The starting design is a nanobody (VHH) of 116 residues, modelled against a helix-turn-helix domain-containing protein from Clostridium. All structures and effects on binding described here are computed predictions, not laboratory measurements.

Starting design: EVQLVESGGGLVQAGGSLRLSCAASGSNLSNSIMGWYRQAPGKQRVVVASINSGGTAEYSNSVKGRFTISRDNAKNTVYLQMNSLKPEDTAVYYCWLKEILGRRYWGQGTQVTVSS

Target: MYEIELKLKEKRTLAKISQANLAKKCNMTQSYISRIERQLKTPTLKSLENLSNALNIHPCDLLKINKIL

Numbering is sequential along each chain and follows no antibody scheme. The binder's CDR3 lies between a target strand, Met1 to Leu6, and a target loop, Gln39 to Pro43. Binder Lys98 and Arg104 meet the strand's glutamates, while Leu101 rests against target Ile4 and Thr42. Nearby, binder Ile33, Val47, Trp96 and part of CDR2 cover target Met1, Ile68 and Leu69. Each round makes its replacements in the best design so far.

Problem 1. How does the starting design respond to p.Ser50Lys/p.Gly102Ser?

Solution. The variant scores below it and is set aside. In CDR2, Ser50 sits against target Met1, and in CDR3, Gly102 grazes target Gln39. A long, charged lysine may crowd the methionine, but the variant cannot be placed reliably, so this remains a guess.

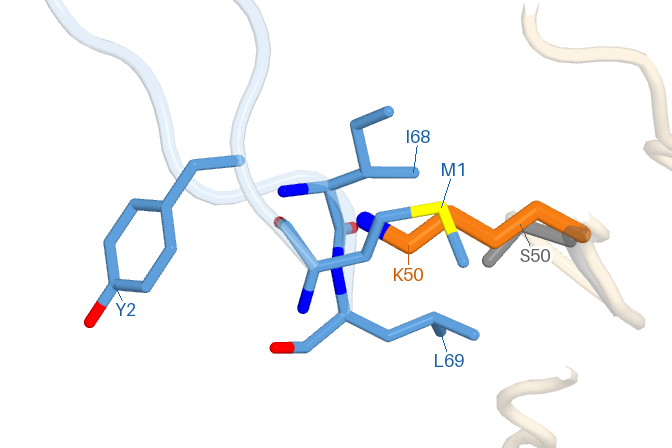
The p.Ser50Lys variant is laid onto the earlier pose near target Met1, Tyr2, Ile68 and Leu69, with the old side chain gray, the new one orange and target residues blue. In every panel, a dashed line is a polar contact in that particular model; the description keeps to bonds found in a majority of the models.

Problem 2. What does p.Ile100Leu/p.Gly102Ile do in CDR3?

Solution. The modelled interaction gets stronger, and both replacements carry forward. Leu100 keeps the backbone hydrogen bond to target Thr42 and adds contact with target Ile4. Where glycine had no side chain, Ile102 lies along target Gln39, Leu40, Lys41 and Thr42. Binder Leu101 gains target Glu5 and Pro43, and Arg103 trades a hydrogen bond to the backbone of target Arg38 for a backbone pairing with target Gln39. Fuller packing probably helps, though the two replacements cannot be judged separately.

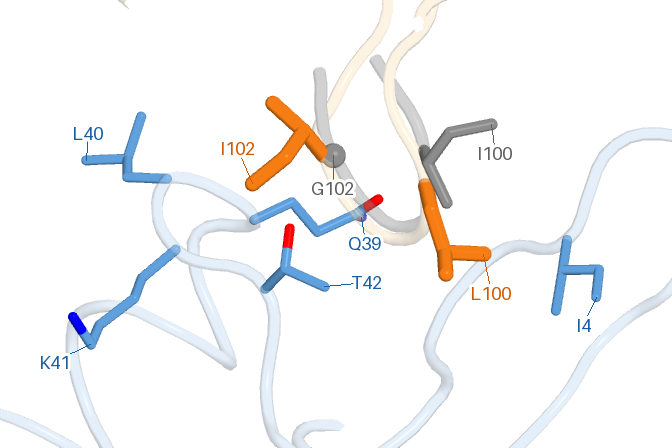
The replacements p.Ile100Leu/p.Gly102Ile are shown with target Ile4 and Gln39 to Thr42.

Problem 3. How does p.Lys98Pro/p.Ile102Thr compare with the best design so far?

Solution. It scores far below and is dropped, with no dependable pose to inspect. Lys98 had touched target Glu3 and hydrogen-bonded to the backbone of target Ile4; proline has neither its reach nor a hydrogen-bond donor. Threonine branches like isoleucine but offers the target loop less nonpolar surface. Either loss could matter.

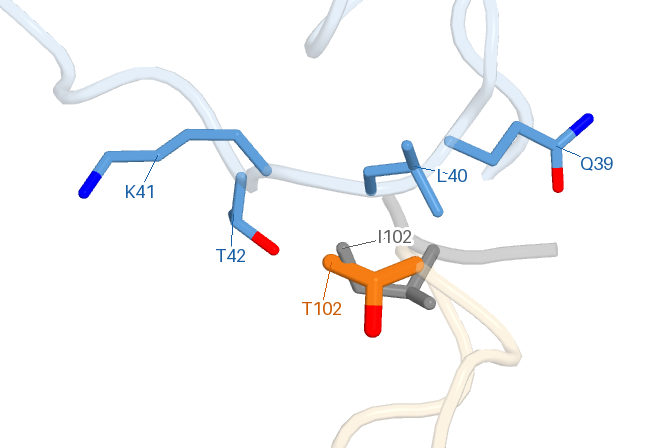
The replacement p.Ile102Thr is shown beside target Gln39, Leu40, Lys41 and Thr42.

Problem 4. What follows from p.Lys98Ser/p.Arg103Ile?

Solution. The modelled interaction gets much weaker, so neither is kept. The new contacts are uncertain, but serine seems too short to reach target Glu3 and Ile4 as lysine did. Isoleucine might also disturb the backbone pairing of Arg103 with target Gln39. Together they strip positive charge from a CDR3 that faces an acidic strand.

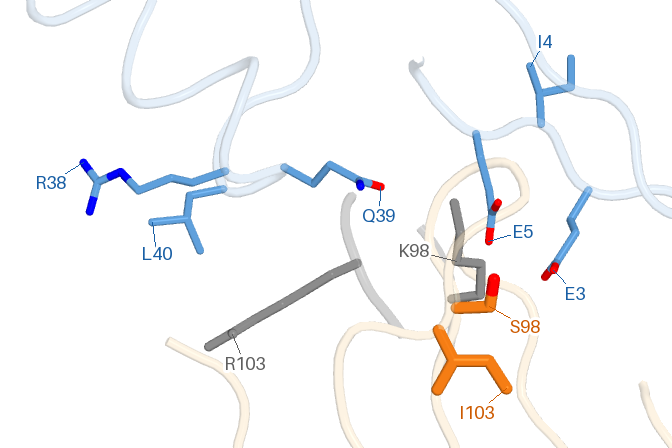
The p.Lys98Ser/p.Arg103Ile variant is laid onto the earlier pose by target Glu3 to Glu5 and Arg38 to Leu40.

Problem 5. Where does p.Thr56Ile/p.Leu101Thr/p.Tyr105Gly land?

Solution. It scores far below the best design so far and is discarded. Thr56 and Tyr105 only brush target Met1 and Leu40, respectively, whereas Leu101 nestles among target Ile4, Glu5, Leu6 and Pro43. A small, polar threonine in that largely nonpolar site is the likeliest cause, although the variant has no trustworthy pose to confirm it.

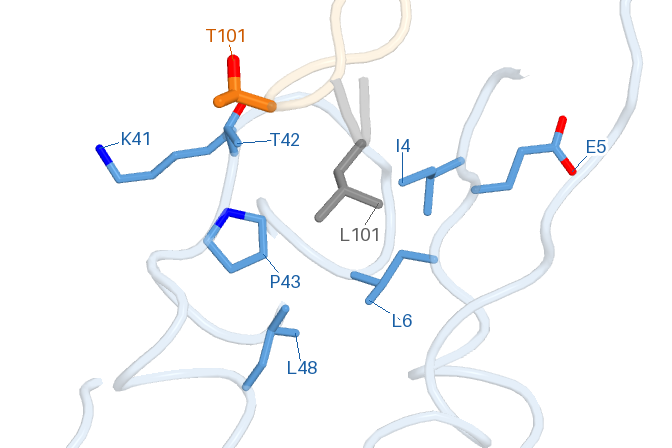
The p.Leu101Thr variant is overlaid on the earlier pose among target Ile4, Leu6, Thr42 and Pro43.

Problem 6. What is the effect of p.Ser30Gly/p.Ile102Leu?

Solution. The modelled interaction weakens, and the pair is left behind. Position 30 in CDR1 makes no lasting target contact with either residue. Leu102 retains target Leu40, Lys41 and Thr42 but loses Gln39, suggesting that isoleucine's branching fits this loop better.

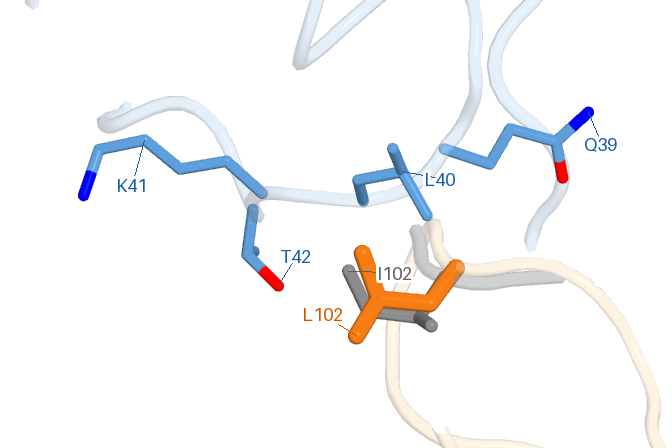
The replacement p.Ile102Leu appears against target Gln39 to Thr42.

Problem 7. How does p.Tyr59Gly/p.Ile102Pro fare?

Solution. This variant scores far below the best design so far, which stands. Tyr59 in CDR2 hardly reaches target Leu69, while Ile102 lines the target loop, and neither new residue can be located with confidence. Proline may bend CDR3 away from that loop, and glycine may loosen the binder's own fold.

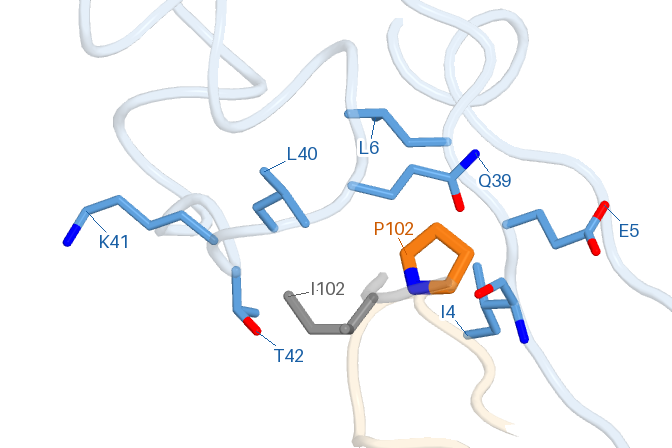
The p.Ile102Pro variant is laid onto the earlier pose near target Ile4 to Leu6 and Gln39 to Thr42.

Problem 8. What happens with p.Asn52Asp/p.Ile102Leu?

Solution. The modelled interaction gets weaker, and neither replacement is adopted. Asp52 in CDR2 meets target Met1 as asparagine did, and Leu102 here touches the same target residues as isoleucine, so the contacts do not explain the result. Leucine at 102 has now accompanied two declines, though never alone.

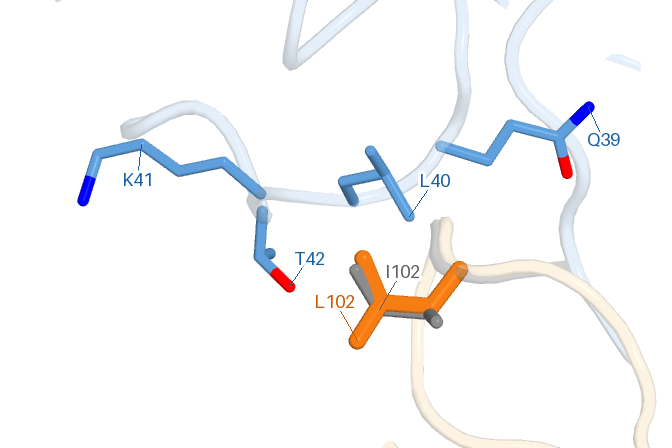
The replacement p.Ile102Leu is drawn with target Gln39, Leu40, Lys41 and Thr42.

Problem 9. What comes of p.Ser50Gly/p.Leu101Phe?

Solution. The variant scores above the best design so far and takes its place. Phe101 keeps leucine's contacts with target Ile4, Glu5, Leu6 and Pro43 and also reaches target Thr42, Leu48 and Leu63. Gly50 only skims target Met1 and Leu69, while binder Ile33 and Asn52 ease off target Ile68 and Met1, respectively. The larger ring plausibly fills a hydrophobic pocket well enough to outweigh those losses, though glycine may contribute.

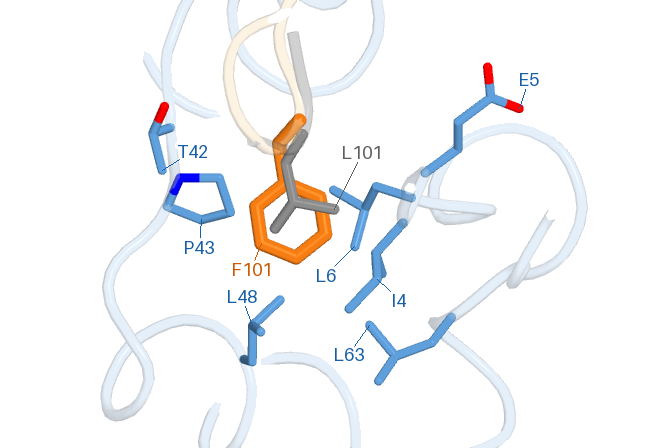
The replacement p.Leu101Phe is shown among target Ile4, Leu6, Pro43, Leu48 and Leu63.

Problem 10. How does the design respond to p.Ile51Val/p.Lys98Trp?

Solution. Its modelled interaction becomes much weaker, so both are dropped. Ile51 in CDR2 has only a glancing contact with target Met1, as Lys98 now does with target Glu3 and Ile4. The variant's placement is unresolved, but a bulky, uncharged tryptophan may fit poorly beside the acidic strand.

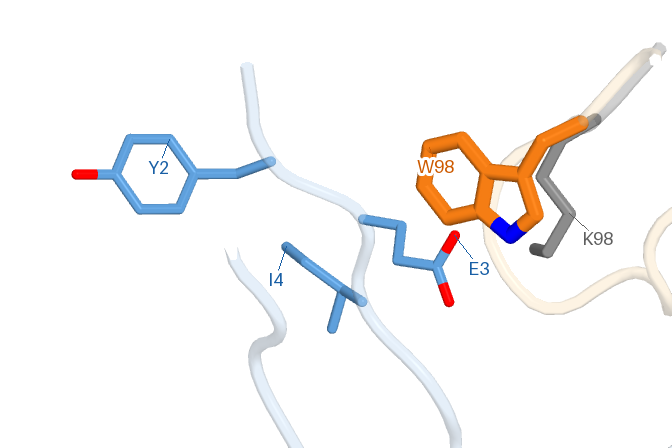
The replacement p.Lys98Trp is shown next to target Tyr2, Glu3 and Ile4.

Problem 11. Where does p.Thr56Gly/p.Leu100Val land?

Solution. It scores about level with the best design so far, which is retained. Position 56 stays at the fringe of target Met1. Val100 gives up leucine's contact with target Ile4 but keeps the backbone hydrogen bond to target Thr42, and Phe101 gains a backbone pairing with target Ile4. The loss and gain may cancel.

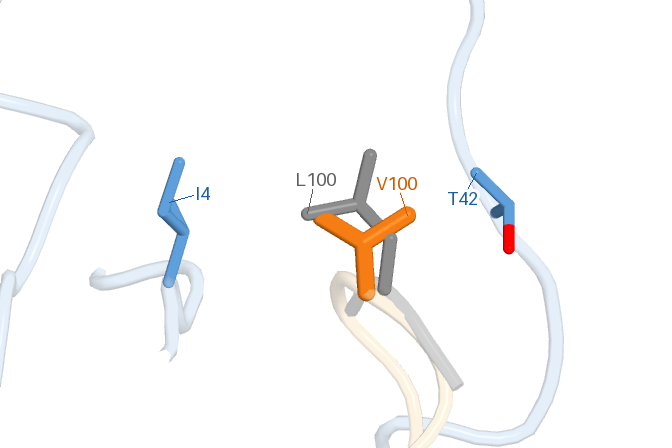
The replacement p.Leu100Val appears with target Ile4 and Thr42.

Problem 12. What does p.Ile51Met/p.Asn52Trp/p.Lys98Arg do?

Solution. The modelled interaction gets weaker, and none of the three is kept. Met51 remains marginal, Trp52 lies more fully against target Met1 than asparagine did, and Arg98 contacts target Glu3 and hydrogen-bonds to the backbone of target Ile4. These added contacts leave the decline unexplained, a reminder that touching more need not mean fitting better.

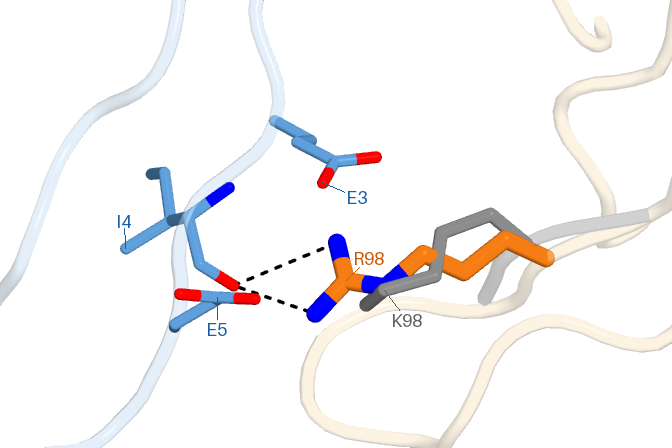
The replacement p.Lys98Arg is drawn beside target Glu3, Ile4 and Glu5.

Problem 13. How does p.Thr56His/p.Phe101Arg fare?

Solution. It scores far below the best design so far and is discarded. Thr56 scarcely meets target Met1, but Phe101 occupies the pocket lined by target Ile4, Leu6, Pro43, Leu48 and Leu63. Burying arginine's charge there would probably be costly, although no reliable pose emerges.

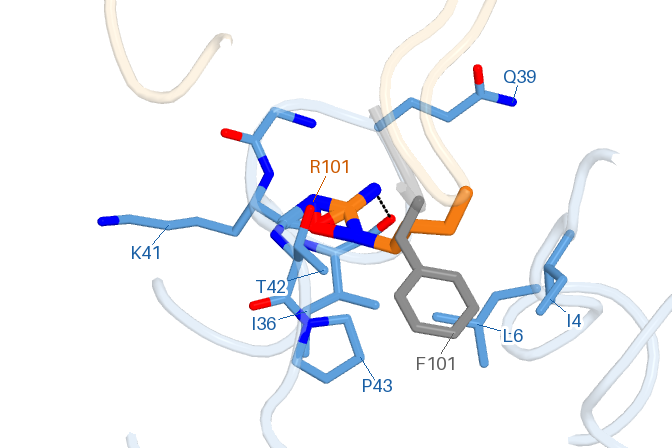
The replacement p.Phe101Arg is shown with target Ile4, Leu6, Ile36 and Gln39 to Pro43.

Problem 14. What is the effect of p.Asn52Ile/p.Phe101Leu?

Solution. The modelled interaction weakens, so Asn52 and Phe101 stay. Ile52 is as peripheral to target Met1 as asparagine was. Leu101 holds much of the pocket but loses target Thr42 and Leu48, while binder Ile102 picks up target Gln39. Together with round 9, this suggests that the pocket prefers the aromatic ring.

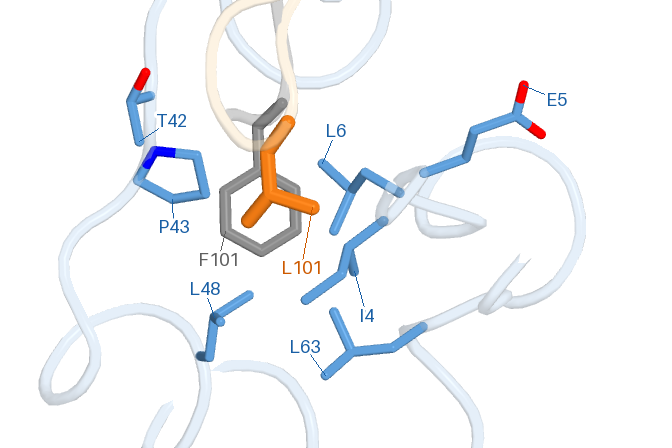
The replacement p.Phe101Leu is shown among target Ile4, Leu6, Thr42, Pro43, Leu48 and Leu63.

Problem 15. What follows from p.Tyr59Ile/p.Leu100His?

Solution. The modelled interaction gets stronger, and both carry forward. Ile59, like tyrosine, just brushes target Leu69. His100 keeps leucine's contact with target Ile4, adds target Glu3, and hydrogen-bonds to the backbone of target Ile4 in place of the bond to target Thr42. Phe101 loses target Leu48 but gains a backbone pairing with target Ile4, while binder Ile33 and Lys98 regain target Ile68 and Glu3, respectively. Better hydrogen bonding along the strand is a plausible cause, though position 59 may share the credit.

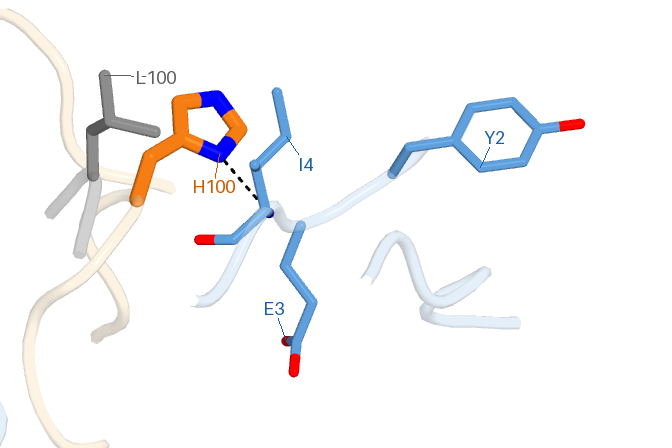
The replacement p.Leu100His appears alongside target Tyr2, Glu3 and Ile4.

Problem 16. What happens with p.Ile33Met/p.Ile59Leu/p.Arg103Lys?

Solution. The variant scores above the best design so far, and all three are kept. In CDR1, Met33 stays on target Met1 and exchanges target Ile68 for Glu3. Leu59 remains at the edge of target Leu69, and Lys103 preserves the backbone pairing with target Gln39. Flexible methionine may follow the strand better, but no variant isolates it.

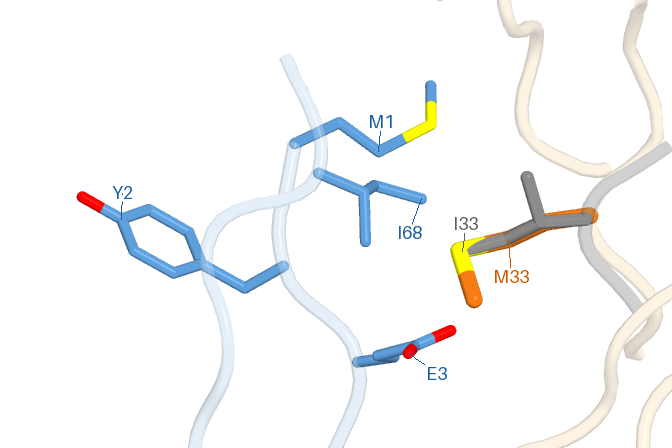
The replacement p.Ile33Met is shown with target Met1, Tyr2, Glu3 and Ile68.

The design from round 16 is the best overall. It scores far above the start, and its interface is predicted with confidence.

Final design: EVQLVESGGGLVQAGGSLRLSCAASGSNLSNSMMGWYRQAPGKQRVVVAGINSGGTAELSNSVKGRFTISRDNAKNTVYLQMNSLKPEDTAVYYCWLKEHFIKRYWGQGTQVTVSS

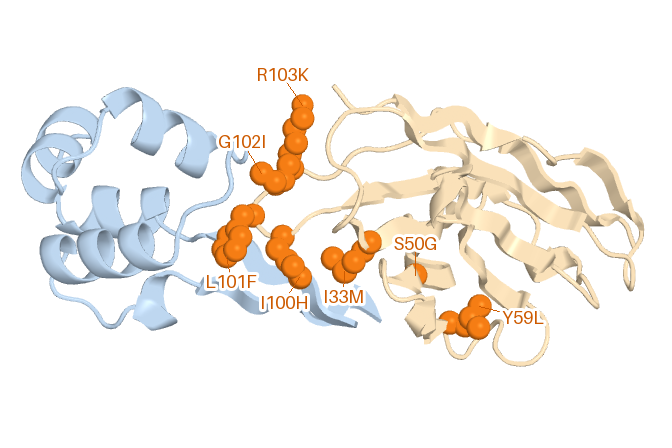
The whole final complex is shown with the target pale blue, the binder pale orange and side chains that differ from the start as orange spheres.

Against this target, the predictions favor a CDR3 that bridges the first strand and the neighboring loop. At its center they favor an aromatic Phe101 among target Ile4, Leu6, Pro43 and Leu63, flanked by His100, which hydrogen-bonds to the strand, and a branched, nonpolar Ile102 against target Leu40 and Lys41. Positive Lys98 and Arg104 complement target Glu3, the arginine through a salt bridge, and either lysine or arginine at 103 pairs its backbone with target Gln39. Binder Met33, Val47, Glu58 and Trp96 complete the interface around target Met1, Ile68 and Leu69.

The predictions disfavor a small polar or charged residue at 101; serine, threonine, proline or even leucine at 102; and proline, serine, tryptophan or, less severely, arginine at 98. Because every round combines replacements, each of these preferences is an inference from the pattern across rounds.